# Designing a minibinder for the edge of an oxidoreductase domain

The surface in question is an exposed strand and its neighbouring loops and helices on an FAD dependent oxidoreductase domain-containing protein from Pseudomonadota. A 64-residue minibinder covers it, pairing its own first strand with the target's and resting a helix alongside.

Target: MPCVLEVDNLINAAGLGAVALTRNWQWLPASQKPQQWYARGVYFSYSGQHSFRQLVYPLPEPGGLGVHLTLDLAGQIRFGPDLEWIEREDYSVQLERKAAFVDAIRRWWPRLNPEKLQPAYAGIRPKLAGPDSGFRDFRIDGPPQHGVAGLVNLFGIESPGLTACLAIADEVAERLR

Starting binder: KIILIIHQAYNDDDGKGRGEKVSLLALDEDRKEIYKSSRTVSSASEIPDAIQELLQELAKKFRR

Co-folded model of the target and the binder:
């Protein structure tokens, strides 16, 4: 059965879906619905033997892939992330990315065994600026920005840490006052 | 008074990148949780429909 629910405050923190949520909101002006781009970062794990005990952040090269080496608590290596702008959500790890990772890693670790690189996962970040537009920070849009009482939209929020989450909550509370 | 929060979380940190989890959280005026539920979605385009389902579930809970 359809129901009507009346709420006093709505906080939209849906991440990648935050913009999509607003598309059906006829009461929110179109000028307040930003464009969102997708930036994919993929990671590979390494099952081979290694002697690394420290993180490695190679200096970026022009046009090159700056793959980081990180270690989990068990000492296992994870390589990544890269950055790729994509047109739609696609969490796949393409074979072409593995070859690029191998090339980038072998510039400083020639003994890498490529057969021990395994796809780990892909994350997608919501961006408020495209690849040609430079950097744009996340947005916290409250009534002063869009004129809708009780609504806060958080656009472009990736995955903030615990401390950033608390600061965002304080900002949201102030904008709802 | 109801404060409604829609937020995203990753669904599975062991496998990573398995999909997205979207949650609906309802708080009362004292900021106490009165409802929390989630749906797993395979893309952000599914989030509006998933939230509509959660809102209908919440509204039924308060109709009594």
């Amino acid at each position: 059965m359809p129901c009507v629910l009346e709420v006093d405050n709505l906080i939209n923190a849906a991440g990648l879906g935050a913009v999509a949520l607003t598309r059906n909101w006829q009461w929110l002006p179109a000028s307040q619905k930003p464009q969102q781009w997708y930036a994919r970062g993929v990671y590979f794990s390494y099952s081979g033997q290694h002697s690394f005990r420290q993180l490695v952040y190679p200096l970026p090269e022009p046009g090159g892939l700056g793959v980081h080496l990180t270690l989990d608590l068990a000492g296992q290596i994870r390589f990544g992330p890269d950055l790729e702008w994509i047109e739609r959500e696609d969490y796949s790890v393409q074979l072409e990315r593995k070859a690029a990772f191998v090339d980038a890693i072998r510039r400083w670790w020639p003994r890498l065994n490529p057969e021990k690189l395994q796809p780990a996962y892909a994350g997608i970040r919501p961006k408020l600026a495209g690849p040609d537009s430079g950097f744009r920070d996340f947005r916290i849009d409250g009534p002063p920005q869009h004129g809708v009482a009780g609504l806060v939209n958080l656009f472009g929020i990736e995955s903030p840490g615990l401390t950033a989450c608390l600061a965002i909550a304080d900002e949201v509370a102030e904008r709802l006052r | 008074k109801i404060i409604l929060i829609i937020h995203q979380a990753y669904n599975d940190d062991d496998g990573k990148g398995r999909g997205e989890k979207v949650s609906l959280l309802a708080l009362d005026e004292d900021r106490k949780e009165i409802y929390k539920s989630s749906r797993t979605v395979s893309s952000a385009s599914e989030i509006p429909d998933a939230i509509q389902e959660l809102l209908q579930e919440l509204a039924k809970k308060f109709r009594r």

All structures and outcomes here are computed, not measured, and may be mistaken. Each mutant is compared with its parent, the best design so far. Substitutions are always in the binder, and target residues are identified as such.

## The paired strand and the helix beside it

What's the call on S43→G + A44→R: keep, cut or indifferent?

Result: Cut; predicted binding worsens. In the parent, A44 sits against target L16 and hydrogen-bonds through its backbone to target E89, which S43 just brushes. The mutant has no reliable placement. Arginine may be too bulky here, or glycine may loosen the helix's start.

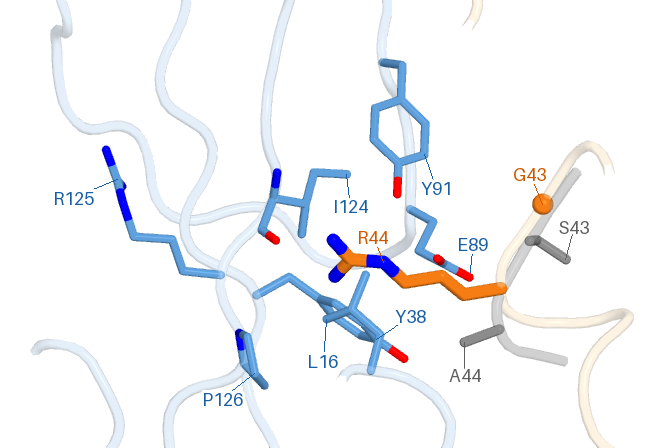
S43→G + A44→R overlaid on the parent's pose near target L16, E89 and Y91, with old side chains gray, new ones orange and target residues blue. In every panel, a dashed line is a polar contact in that particular model; a bond that most other predictions lack is treated as absent in the text.

Does I5→L + Q8→N improve complementarity with the target?

Result: No, modelled binding is about the same. Leucine takes over isoleucine's contact with target I11. The shorter asparagine hydrogen-bonds to the backbone of target G15 instead of L16, and position 8 keeps its backbone bond to target A13.

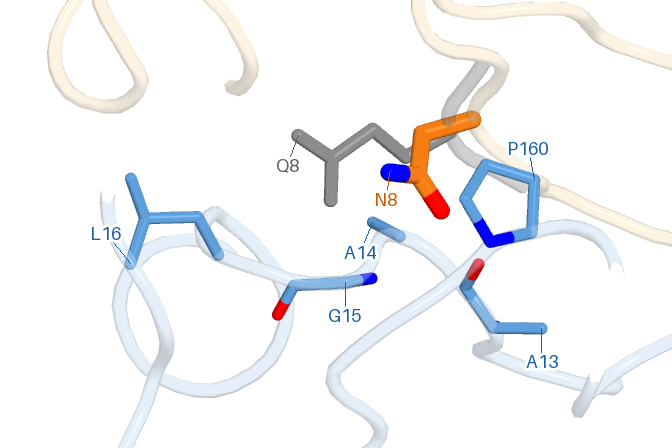
Q8→N beside target A13, A14, G15 and L16.

Is binding enhanced by L4→F + I6→A + I47→D + L55→P?

Result: No, it is predicted to diminish. The parent's L4 rests on target V7, and I6 on target L10 and L21, while I47 and L55 make only glancing contact. No dependable complex emerges. Shrinking I6, or putting a charge or proline in place of a hydrophobic helix residue, could each be responsible.

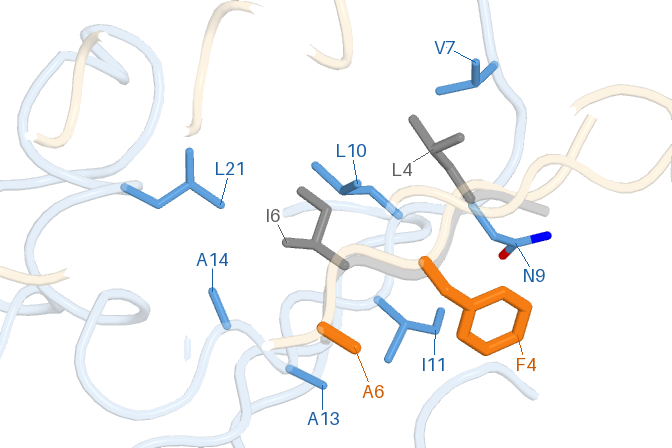
L4→F and I6→A near target V7, L10 and L21.

Would L4→F + G15→A + A44→L + L58→V outcompete the parent?

Result: No, it is expected to lose by a wide margin. The model cannot place it with confidence. Three altered positions normally touch the target: L4 meets target V7, A44 target L16, and L58 target L5. Crowding at 44 is again plausible but unproven.

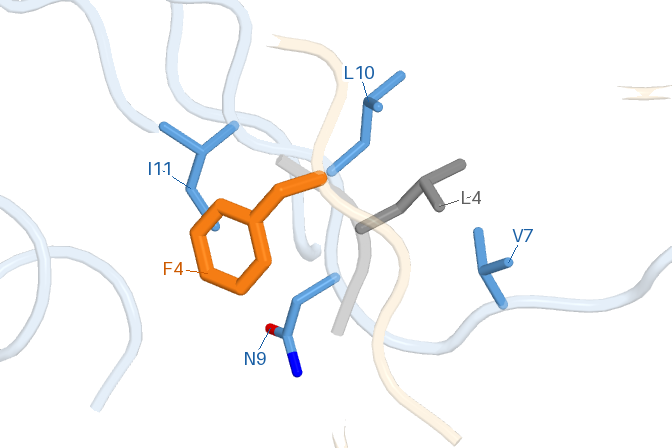
L4→F overlaid on the parent's pose by target V7, N9, L10 and I11.

Keep, cut or indifferent on I2→T + I6→T?

Result: Indifferent; computed binding is flat. T6 gives up isoleucine's packing against target L10 and L21, and the pose shifts. T2 hydrogen-bonds to target N9, while K1 and I3 form new backbone bonds to target D8 and N9. This rearranged pairing may offset the loss.

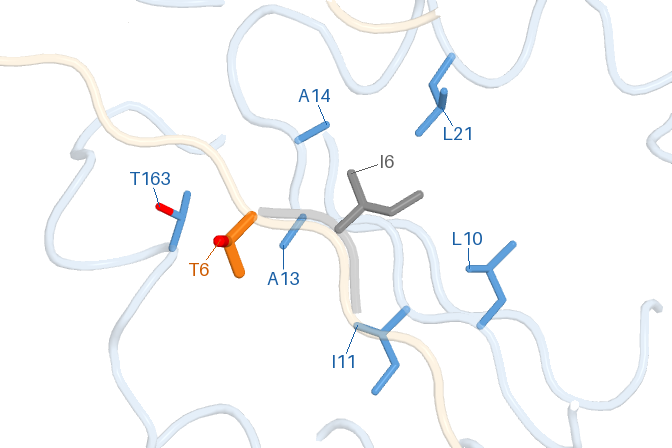
I6→T among target L10, A13, A14 and L21.

## The strand and the loop leading out of it

Does Q8→L + K16→N make a better fit?

Result: Yes, predicted binding improves, and this becomes the parent. L8 keeps the backbone bond to target A13 and the contact with target A14, but cannot make glutamine's side-chain hydrogen bond. N16 reaches target Y43, whereas lysine had no lasting partner. Binder E20 also leaves target E89 and Y91, losing a hydrogen bond but perhaps easing repulsion between the glutamates. Neither substitution can be credited alone.

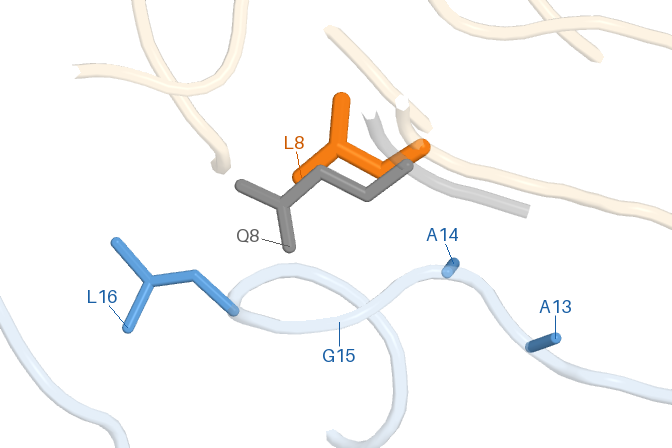
Q8→L next to target A13, A14, G15 and L16.

Does R18→K + E20→Q enhance binding?

Result: No, modelled binding diminishes. Q20 gains hydrogen bonds to target E89 and Y91, but K18 loses arginine's packing on that tyrosine. Arginine's flat guanidinium group suits aromatic rings, so its loss may outweigh the new bonds.

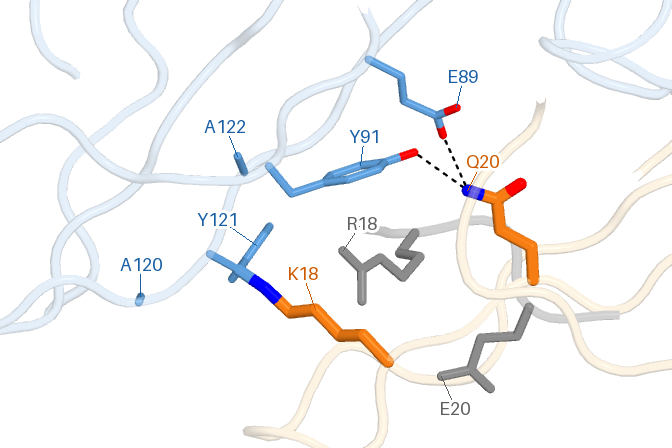
R18→K + E20→Q near target E89 and Y91, with the parent overlaid on the new pose.

Would I6→T + N16→P beat the parent to the target?

Result: No, it is predicted to lose. Threonine again abandons target L10 and L21, and the pose shifts. P16 touches target Y121 instead of Y43. Because I6→T was tolerated alongside I2→T, its cost may depend on context, or the proline may be to blame.

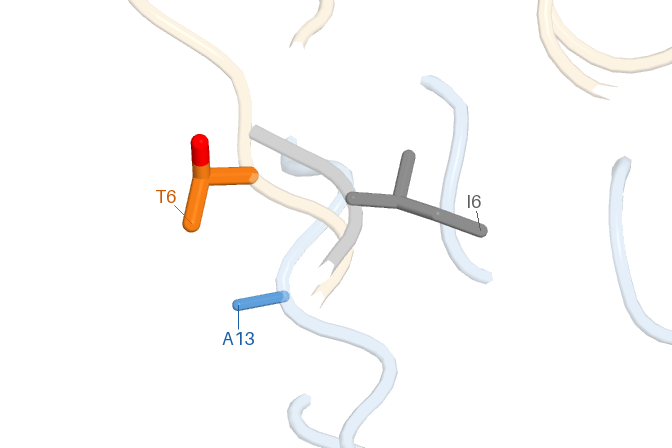
I6→T near target A13, with the parent overlaid on the new pose.

What's the verdict on L4→A + D14→F + G15→A + R18→Y?

Result: Cut; computed binding worsens. A4 retains its backbone bonds but is too short to reach target V7 and L10. Y18 fails to replace arginine on target Y91, and A15 finds no partner. F14 gains contact with target Y121, apparently too little to compensate.

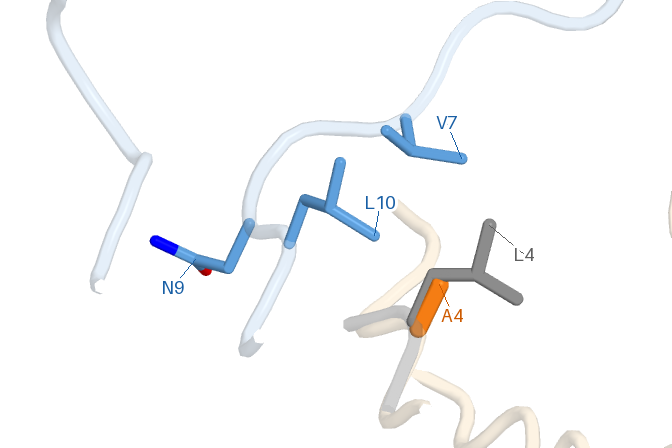
L4→A opposite target V7, N9 and L10.

Is complementarity improved by L4→N + G17→K + P48→M + A59→N?

Result: No, predicted binding is far worse. No trustworthy pose remains. Asparagine is a polar replacement for the leucine on target V7 and L10, and methionine replaces the proline on target A20 and L21. Lysine might also crowd the spot where G17 skims target Y91 and A122 to I124. The causes cannot be separated.

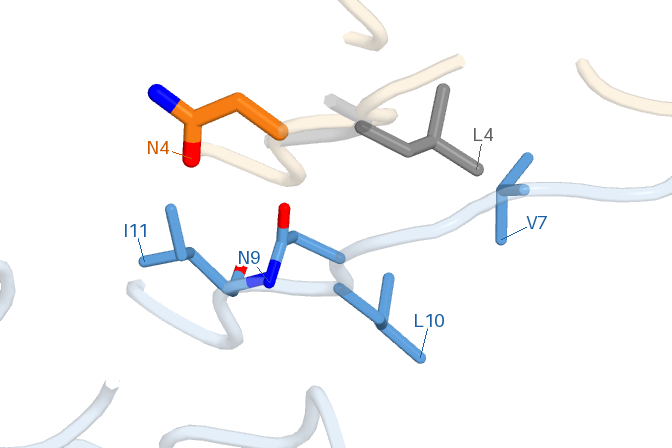
L4→N overlaid on the parent's pose beside target V7 and L10.

## The loops and the helix face

Is binding enhanced by D14→E + S42→R?

Result: No, it is essentially unaltered in the model. Position 14 loses a faint contact with target P160, and R42, like serine, only grazes target Y91. Both seem too peripheral for these substitutions to matter.

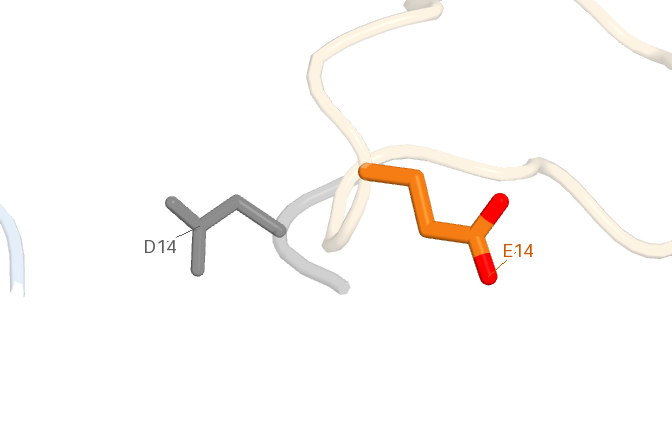
D14→E with the parent overlaid on the new pose and no target residue close enough to draw.

Could L8→V + G17→Y + S43→Y + I47→Y outcompete the parent?

Result: No, it is expected to fall far behind. Y43 adds packing on target E89 and Y91, and Y47 on target A14, G17 and L21, while Y17 finds no partner. However, V8 loses the backbone bond to target A13, R18 leaves target Y91, and P48 leaves target A20. The added bulk may push established contacts apart.

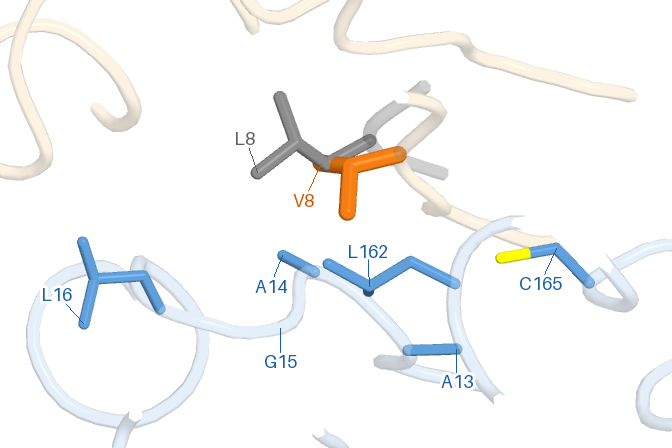
L8→V near target A13, A14, G15 and L16.

Keep, cut or indifferent on D12→P + E20→Q + Q56→P + K60→E?

Result: Keep; predicted binding improves greatly, giving a new parent. None of the four old residues held a steady contact. Now P12 nestles against target G123 and R125, Q20 hydrogen-bonds to target Y91, and P56 meets target C3, while E60 stays free.

The pose shifts, taking P48 off target A20 and L21 but adding hydrogen bonds from I6 and Y10 to the backbone of target A14 and I124, respectively. Proline's rigid ring may hold the loop in a fitting shape, although the substitutions share the credit.

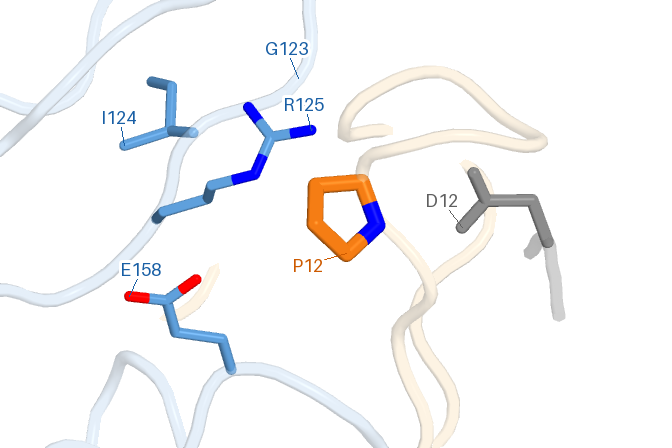
D12→P beside target G123, I124 and R125, with the parent overlaid on the new pose.

## Strand and loop positions in the shifted pose

Does L4→F + L27→N improve complementarity?

Result: No, computed binding is about unchanged. F4 keeps the backbone pairing and touches target L5 and V7 instead of V7 and L10. N27, like leucine, hardly reaches target I168. Contacts fade at K1 and I2 but appear elsewhere. Phenylalanine is tolerated here, suggesting it may not have caused the earlier losses.

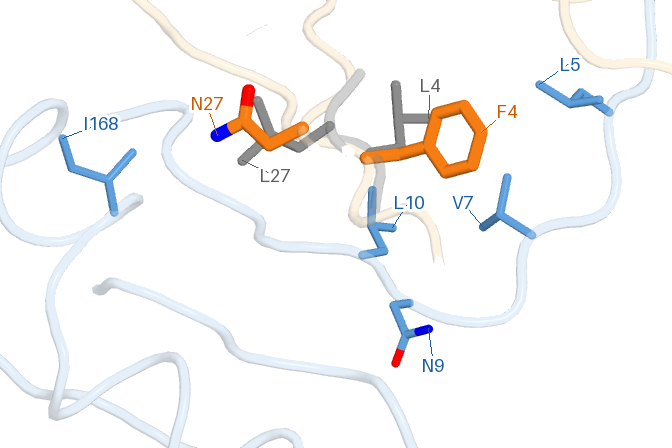
L4→F + L27→N with target L5, V7, L10 and I168.

Does P12→L + L58→I enhance binding?

Result: No, it is predicted to diminish sharply. I58 still touches target L5, but L12 keeps only target G123 and loses R125. Its neighbours Y10 and D13 lose hydrogen bonds to target I124 and Y121, and H7 loses target T163. This points to proline organizing the loop, though L58→I could contribute.

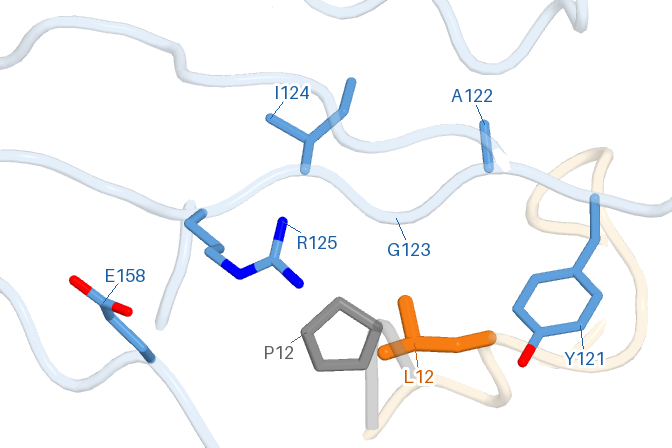
P12→L near target Y121, G123, I124 and R125.

Would H7→Y + A9→Q outcompete the parent?

Result: No, the model expects it to lose. Histidine fits against target T163 and A164, whereas tyrosine contacts target A13 instead. Q9 gives up alanine's light touch on target P160. L8 loses its backbone bond to target A13, and Y10 its bond to target I124, suggesting that the larger side chains unsettle this stretch.

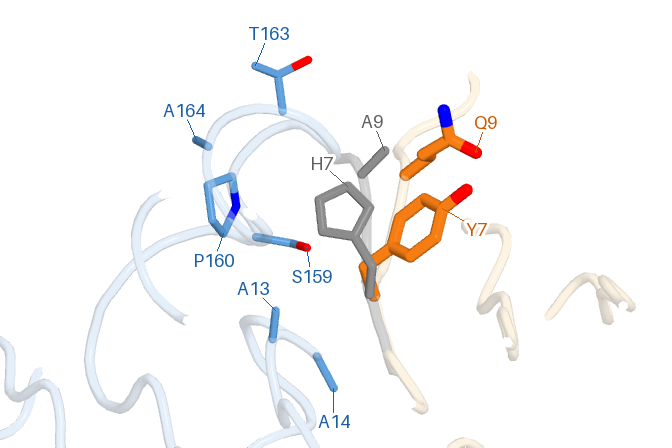
H7→Y + A9→Q near target A13, P160, T163 and A164.

## What this target wants

The best design carries Q8→L + K16→N and D12→P + E20→Q + Q56→P + K60→E. It has a confidently modelled interface and is predicted to bind far better than the start.

Final binder: KIILIIHLAYNPDDGNGRGQKVSLLALDEDRKEIYKSSRTVSSASEIPDAIQELLPELAEKFRR

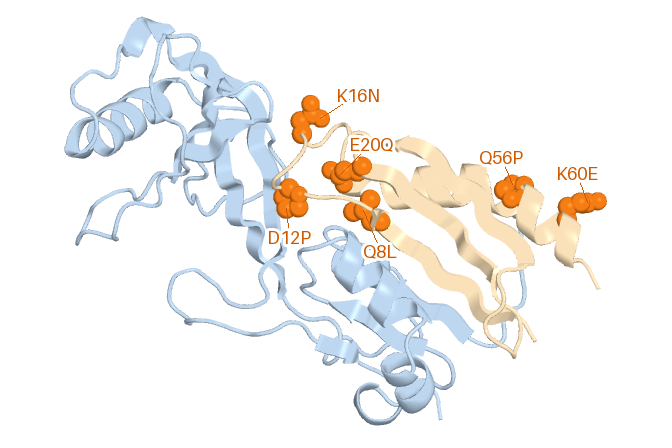
The final complex, with the target pale blue, the binder pale orange and side chains that differ from the start as orange spheres.

The predictions favor a binder strand whose positions 2, 4, 6 and 8 pair with the target backbone from D8 to A14. Position 4 suits leucine or phenylalanine against target V7, and position 5 isoleucine or leucine against target I11. Isoleucine at 6 covers target L10 and L21, though threonine can be accommodated in a shifted pose. Histidine is favored at 7 and leucine at 8.

In the loop, the models prefer proline at 12, with Y10 bonded to target I124 and D13 forming a salt bridge with target R125. Q20 bonds to target Y91, and R31 pairs with target D170. Along the helix, a small A44 meets target L16, I51 covers target L21, and L55, P56 and L58 cover the patch at target C3 and L5.

The things to avoid are inferred from combined substitutions: small or polar residues at 4, replacing P12 or R18, and added bulk at 7, 9, 17 or 44. New contacts tend not to pay off in these predictions when established ones are lost along the strand and loop.